# Side-chain changes in a minibinder against a DUF2247 family protein

The target is a DUF2247 family protein from Planococcus salinarum.

Target sequence: MNSLSIFFTYEYISSKVDITWEDLKFGIDHGFLSSNAAIKHATKLAAENPNVSNLMFGLASLYPGDSIQQYLDQLVKSESVTEQNELAAEKWLYLTLYWLYENKEKFPDPLTQVEEIYADFDYPESISKFVSYMPLEEDEGPLPPTREVAISNIYKNWVDYLVSQNRRFMKKHKR

Starting binder: QTVEQFSPELKEQYERILREARRLEAAAATGADEKEYLRATGEKRIVAAPPPDGLSELDRLLQ

Folding the sequences together gives this model.
């Protein structure tokens, strides 16, 4: 589920998207986050608003390494709506592809990593346009573009995806 | 409920939370907590942390 073995800091993800408890549960369950990220989030929320629930105060008061699952499950349950789990997966896909694009120069072929992420997230249609093995149609239609043009289009589609999801997930102006 | 209405135990707990929140702000860009976790567990992984010098090129493109 996390073939790149990327371990996100809480600070990275909180700088890119608004974080729900379901997002944290997804990230912890799939190995993107340490369980301590839940404590960090609760600490920040409680520091911003002393009227948070006793459940959140309890979570914020835990020490690194303490079990957080009981708190996290209850917080997710109290804030969940039916579609939030799918939204969490989409946020993590975006965060992973954002990070990979930022760091693509560190990889011999970043498009291989895109293919791994595609498989890890169960082949999401939203990114299929920049998965490099998605050509095909030699027997259906016009000649495909040259390899150079095909690669250029893939990177363009990757950026277009990031632009689109950034508008969707970017933090509303915090005040 | 205001901080003034907190029991003595809850006030002490809240003060600890405030200290930890300040610590987290000071540590935010380094990934130090995550690096320590990986060191302690022996896991080898890529740490995705905010750039130490602020915005990445992609961040600027998307602004």
């Amino acid at each position: 589920m996390n073939s790149l073995s990327i371990f996100f800091t809480y600070e990275y993800i909180s700088s890119k998207v608004d974080i729900t408890w379901e997002d944290l549960k997804f990230g912890i369950d799939h190995g993107f986050l340490s369980s301590n990220a839940a404590i960090k989030h609760a600490t920040k929320l409680a520091a911003e608003n002393p009227n948070v629930s006793n459940l959140m105060f309890g979570l914020a008061s835990l020490y690194p390494g303490d079990s957080i699952q009981q708190y996290l499950d209850q917080l997710v349950k109290s804030e969940s709506v039916t579609e939030q789990n799918e939204l969490a997966a989409e946020k993590w896909l975006y965060l992973t592809l954002y990070w990979l694009y930022e760091n693509k120069e560190k990889f011999p072929d970043p498009l291989t990593q895109v293919e791994e992420i595609y498989a890890d997230f169960d082949y999401p249609e939203s990114i299929s346009k920049f998965v490099s093995y998605m050509p095909l149609e030699e027997d259906e239609g016009p000649l495909p573009p040259t390899r150079e043009v095909a690669i250029s289009n893939i990177y363009k589609n990757w950026v277009d995806y990031l632009v689109s999801q950034n508008r969707r997930f970017m933090k509303k102006h915090k005040r | 409920q205001t901080v003034e209405q907190f029991s003595p135990e809850l006030k002490e707990q809240y003060e600890r939370i405030l200290r930890e929140a300040r610590r987290l702000e000071a540590a935010a860009a380094t990934g130090a907590d995550e690096k320590e976790y990986l060191r302690a567990t022996g896991e080898k992984r890529i740490v995705a942390a905010p750039p130490p010098d602020g915005l990445s090129e992609l961040d600027r493109l998307l602004q």

All structures and outcomes here are computed predictions, untested by experiment.

## 1. Gln13Ser + Glu34Asn

The binder's Gln13 hydrogen-bonds to target Ser61. Its Glu34 lies against target Phe7 and Thr9 and forms a salt bridge with Lys40, though close to the like-charged Glu11. The pair is predicted to destabilize the complex, so the starting design remains the running best. Ser13 has no lasting contact and Asn34 only grazes Thr9 and Glu11; either loss could be responsible.

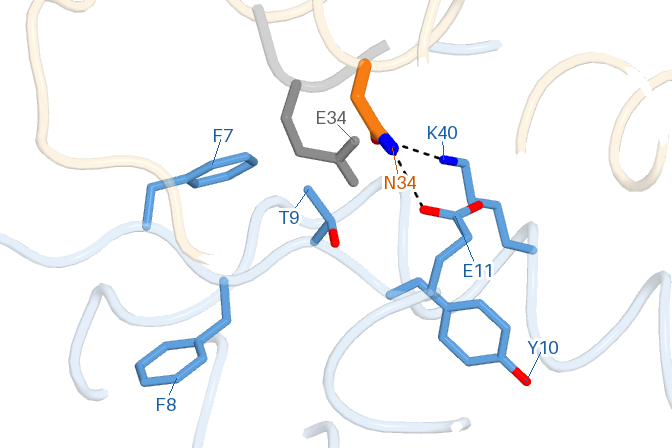
Glu34Asn near target Phe7, Thr9, Glu11 and Lys40, with the old side chain gray, the new one orange and target residues blue. Only one of the repeated predictions is pictured each time, with dashes for its possible hydrogen bonds; the description keeps to bonds found in a majority of the models.

## 2. Arg16Glu

Arg16, on the binder's first helix, rests on target Ser61 and hydrogen-bonds to its backbone. Reversing the charge is computed to be strongly unfavorable. No reliable binding pose emerges, perhaps because a carboxylate cannot donate that hydrogen bond and is repelled by backbone oxygens.

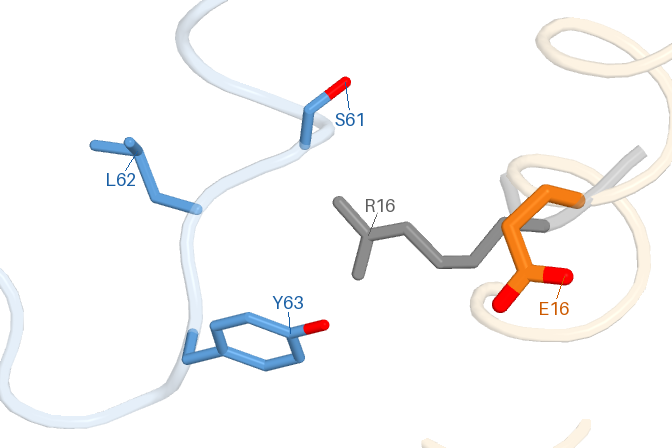
Arg16Glu beside target Ser61, Leu62 and Tyr63.

## 3. Thr41Arg

Thr41, on the binder's second helix, has no persistent target contact. The variant is superior by the score and becomes the running best. Arg41 makes no lasting contact either, but binder Tyr37 now reaches target Ser34. The benefit may be indirect, since arginine suits a helix better than β-branched threonine.

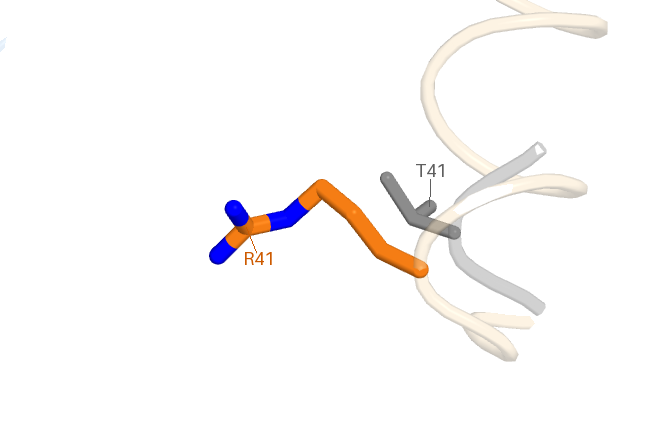
Thr41Arg, with no target residue close enough to draw.

## 4. Tyr37His

The binder's Tyr37 sits against target Phe7 and Ser34. Histidine here is computed to be unfavorable and is not kept. It still meets Phe7 but loses Ser34, suggesting that the smaller, more polar ring covers this patch less well.

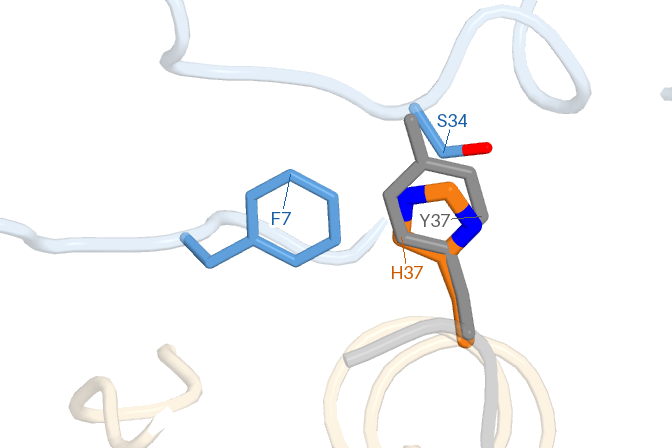
Tyr37His with target Phe7 and Ser34.

## 5. Leu24Tyr + Ala48Trp

Leu24, on the binder's first helix, contacts target Lys40 and Thr43. Ala48, in a binder loop, touches target Phe8 and Trp99 and pairs backbone to backbone with Phe7 and Thr9. Together the changes are predicted to stabilize the complex, and both enter the running best.

Tyr24 keeps leucine's partners. Trp48 nestles against target Ile6 and Trp99, with backbone hydrogen bonds to Phe7 and Trp99. The loop appears to shift, with binder Ala49 now holding Phe8 and Thr9, while binder Tyr14 gains contact with target Ala46. Burying the large indole plausibly helps, but neither change is tested alone.

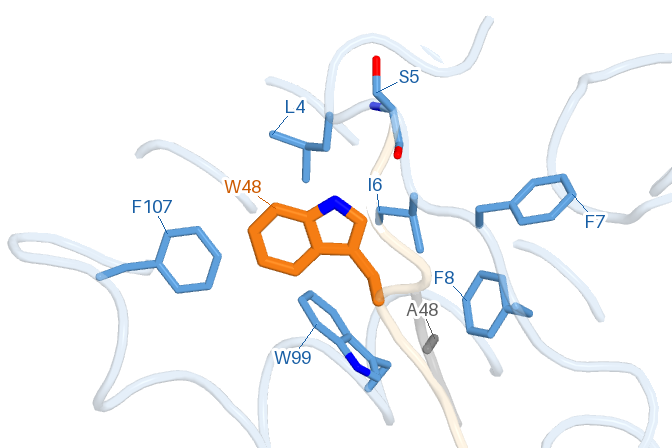
Ala48Trp among target Ile6, Phe7, Phe8 and Trp99.

## 6. Ile17Phe + Leu61Tyr

The binder's Ile17 fits against target Thr43, Phe57 and Ala60, while its Leu61 just brushes target Val159. This variant is far inferior by the score and is dropped. The model cannot place it with confidence. A ring may crowd the snug site at 17, though Tyr61 could also be at fault.

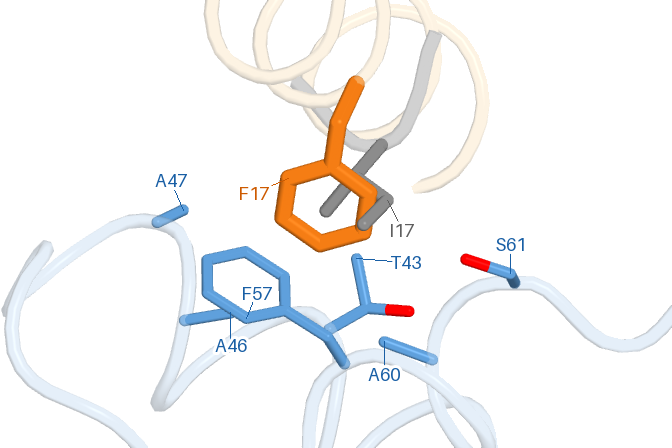
Ile17Phe near target Thr43, Phe57 and Ala60.

## 7. Glu34Ile + Asp59Arg

Binder Glu34 pairs with target Lys40 and now also hydrogen-bonds to the Tyr10 backbone. Asp59, on the binder's third helix, forms a salt bridge with target Lys16 and a hydrogen bond with Tyr98, near Glu102. Replacing both is predicted to destabilize the complex severely, leaving no dependable pose. The likely cost is removing both salt bridges and putting a positive charge beside Lys16.

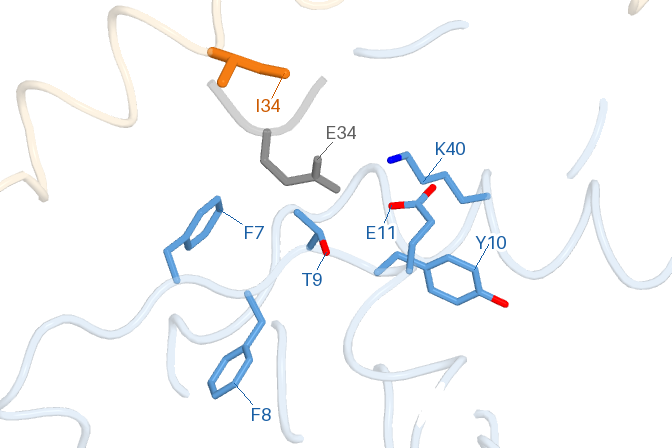
Glu34Ile laid onto the earlier design's pose, near target Phe7, Tyr10, Glu11 and Lys40.

## 8. Trp48Ala + Ala49Pro

Binder Trp48 lies on target Ile6 and Trp99. Its neighbor Ala49 touches target Phe8, Tyr12 and Trp99 and pairs with the Thr9 backbone. The combination is computed to be highly unfavorable and is discarded.

Ala48 still bonds to Phe7 and touches Phe8 and Trp99, but Pro49 only skims Thr9 and Tyr12. Proline has no backbone NH to donate, which probably breaks the pairing, and the missing indole may add to the loss.

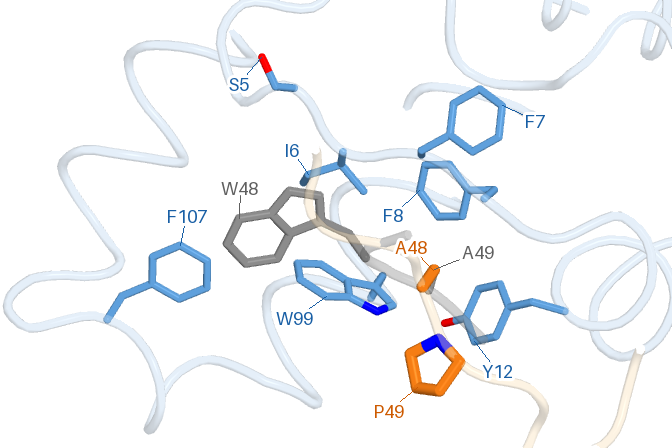
Trp48Ala + Ala49Pro beside target Ile6, Phe7, Phe8, Tyr12 and Trp99.

## 9. Arg16Phe + Leu58Ala

Binder Arg16 bonds to the target's Ser61 backbone and now also lies along Tyr63. Leu58, on the binder's third helix, sits among target Tyr98, Tyr101, Glu102 and Leu162. By the score, the variant is far inferior, and its placement is uncertain. Alanine would leave that largely hydrophobic pocket underfilled, although the lost hydrogen bond at 16 may contribute.

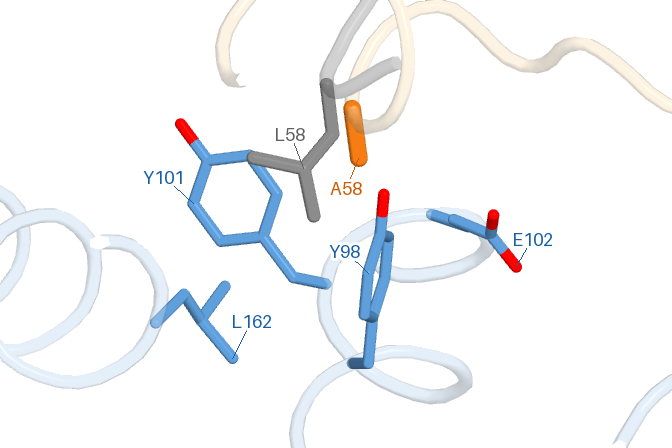
Leu58Ala with target Tyr98, Tyr101, Glu102 and Leu162.

## 10. Leu58Gln

Here only binder Leu58 changes, in its pocket between the target's Tyr98, Tyr101 and Leu162. Glutamine is predicted to destabilize the complex greatly, with no convincing pose. It is roughly leucine's size, so the pocket appears to need nonpolar surface as well as bulk.

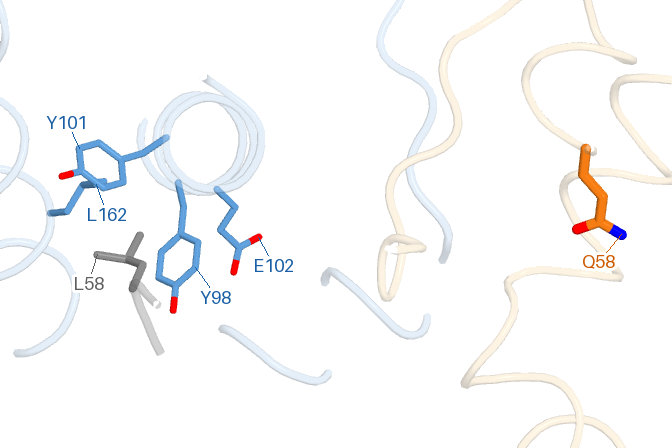
Leu58Gln laid onto the earlier design's pose, among target Tyr98, Tyr101, Glu102 and Leu162.

## 11. Val3Ala + Leu58Lys

Val3, near the binder's N-terminus, touches target Pro50, and binder Leu58 occupies the pocket by target Tyr98 and Tyr101. The computed effect is very unfavorable, and again no pose can be trusted. Burying a charge fits the pattern at 58, even with target Glu102 nearby, but the share due to Ala3 is unknown.

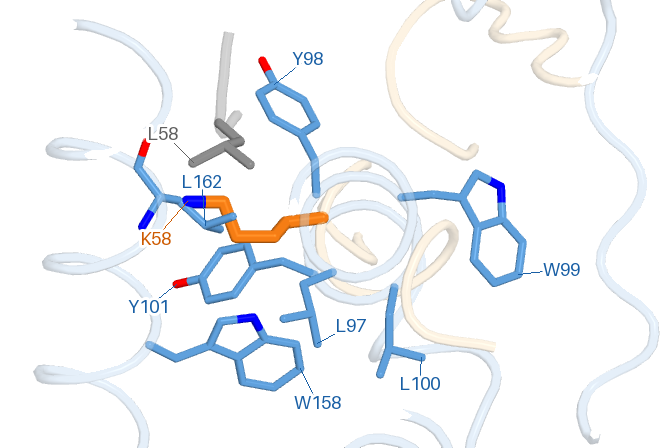
Leu58Lys laid onto the earlier design's pose, near target Tyr98, Tyr101 and Leu162.

## 12. Ala28Glu

Ala28, on the binder's first helix, touches target Glu11. The variant proves far inferior by the score and is set aside. Glu28 still contacts Glu11, while binder Gln13 and Tyr14 lose packing against target Ser61 and Ala46, respectively. Crowding two acids together is a plausible cause.

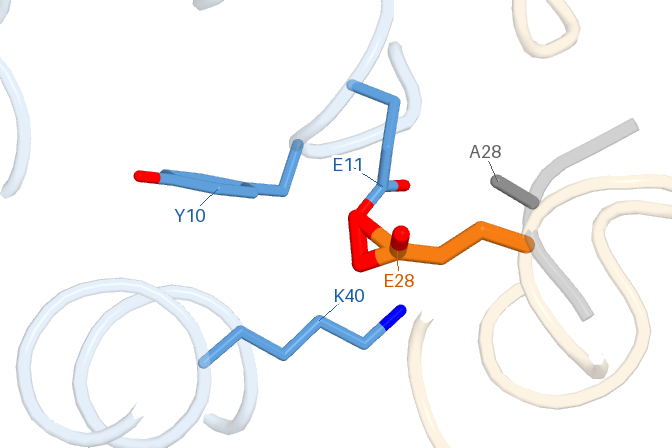
Ala28Glu near target Tyr10, Glu11 and Lys40.

## 13. Ile46Val

Ile46, in the binder's loop, only grazes target Ser5 and Phe7. Shortening it is computed to be about neutral, and the running best stands. Val46 still brushes Phe7, so the missing carbon probably contributed little.

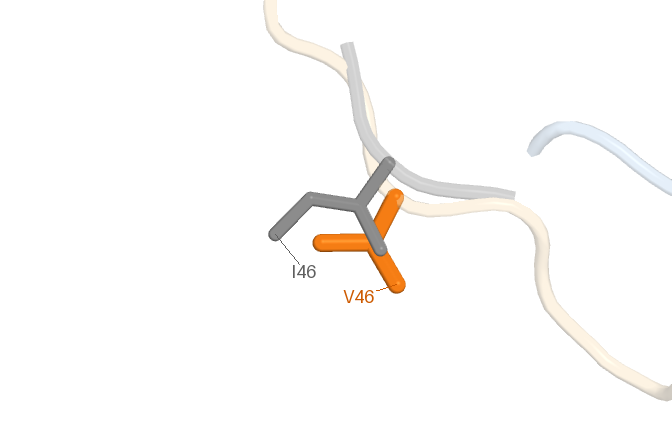
Ile46Val, with no target residue within drawing range.

## 14. Leu10Gln + Arg16Tyr

Binder Leu10 leans on target Phe57, and binder Arg16 lies against target Ser61 and Tyr63, bonding to the Ser61 backbone. Predicted stability is essentially unchanged, and neither change is adopted.

Gln10 makes only slight contact with Phe57, which binder Phe6 now reaches. Tyr16 keeps both packing partners without the hydrogen bond. That bond and the positive charge thus seem dispensable, pointing to the negative charge as the trouble with Glu16.

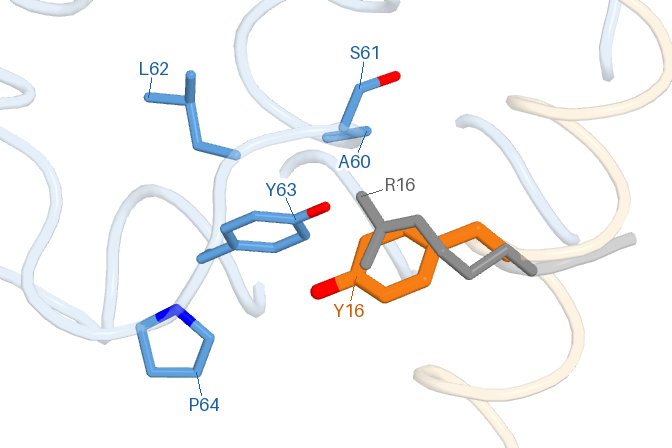
Arg16Tyr alongside target Ser61, Tyr63 and Pro64.

## 15. Leu10Arg

This change replaces only binder Leu10, which rests on target Phe57. It comes out about level by the score, so leucine stays. Arg10 maintains the Phe57 contact and adds a hydrogen bond to target Asn54. If this spot is exposed, that bond may merely replace one to water.

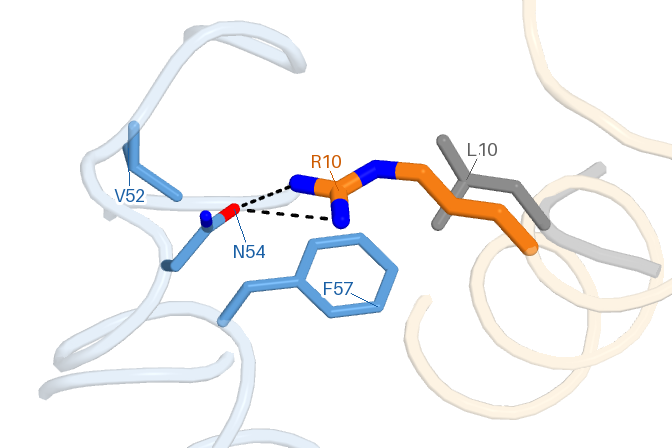
Leu10Arg with target Val52, Asn54 and Phe57.

## 16. Arg45Glu

Arg45, in the binder's loop, lies against target Phe7 and hydrogen-bonds to the backbones of Ile6 and Gly31. Glutamate is predicted to destabilize the complex and is not carried forward.

Glu45 hardly reaches target Ser5. Binder Ile46 and Val47 pick up contacts, but Trp48 loses its Phe7 backbone bond and its packing on Trp99. Arginine's hydrogen-bond donors probably help hold this loop in position.

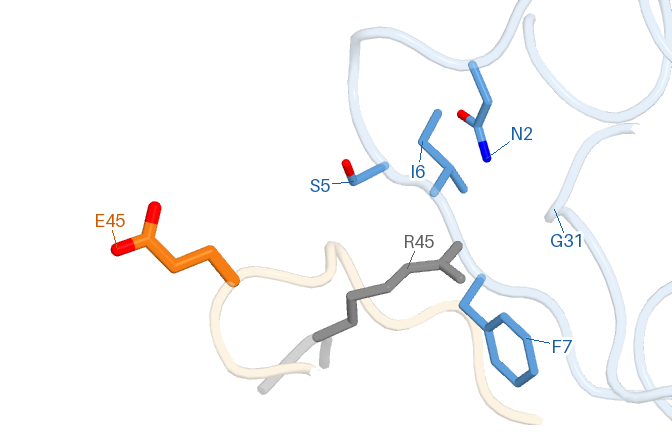
Arg45Glu near target Ser5, Ile6, Phe7 and Gly31.

## 17. Phe6Ser + Leu61Gln

The binder's Phe6 covers target Pro50, and its Leu61 has only glancing contact with target Val159. The pair is computed to be unfavorable and is left behind. Neither new residue holds a contact, and binder Gln1 and Val3 let go of target Asn51 and Pro50. Losing the ring may loosen the N-terminus, though Gln61 cannot be excluded.

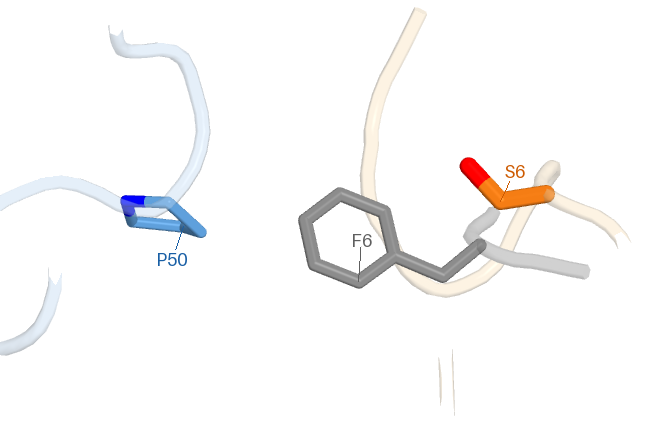
Phe6Ser beside target Pro50.

## 18. Arg23Ser + Arg41Phe

Binder Arg23 lightly touches target Pro64, and binder Arg41 has no lasting partner. The variant is far inferior by the score, so both arginines stay.

Ser23 has no steady contact. Phe41 reaches target Phe7, but binder Glu34 loses its packing there, and binder Asp33 loses packing on target Lys40 and approaches the like-charged Glu11. The new ring may displace the second helix, but these contacts do not fully explain so large a drop.

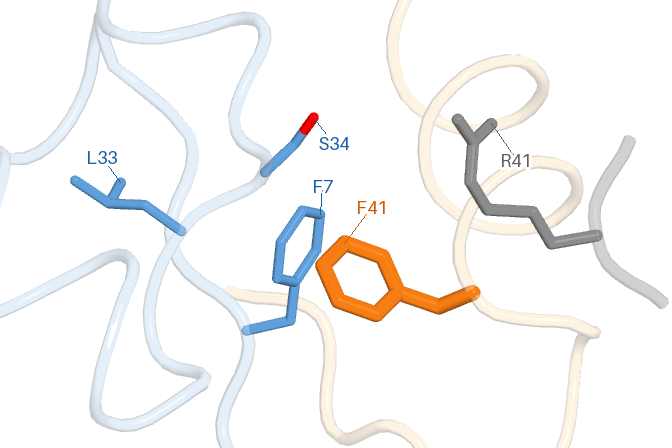
Arg41Phe near target Phe7, Leu33 and Ser34, with the old binder laid onto the new pose.

## The best design and what the target wants

The best design is variant 5, carrying Leu24Tyr + Thr41Arg + Ala48Trp. It is far superior to the start by the score, with a confidently predicted interface.

Final binder: QTVEQFSPELKEQYERILREARRYEAAAATGADEKEYLRARGEKRIVWAPPPDGLSELDRLLQ

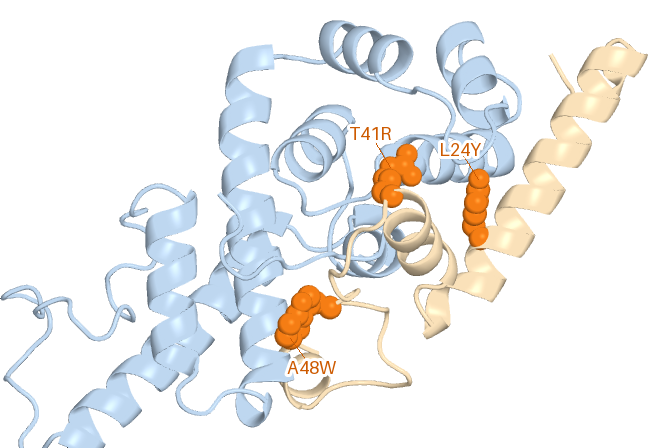
The final complex, with the target pale blue, the binder pale orange and side chains that differ from the start as orange spheres.

The predictions favor leucine at binder position 58, in the pocket of target Tyr98, Tyr101 and Leu162. Along the target's Ile6 to Thr9 stretch, they favor Arg45 donating to backbone oxygens, Tyr37 on Phe7, and a loop that pairs backbones through positions 48 and 49. Arg41 helps without steady contact.

On evidence from paired changes, they also favor binder Trp48 by target Trp99 together with Tyr24 by Thr43, Ile17 against Phe57, Phe6 on Pro50, and the acids Glu34 and Asp59 facing Lys40 and Lys16. Binder position 10 tolerates polar residues, 16 accepts tyrosine alongside Gln10, and 46 accepts valine.

The modelling argues against glutamate at binder positions 16, 28 and 45 and against a polar residue at 58. Less certainly, it disfavors alanine at 58, proline at 49 and phenylalanine at 17 or 41.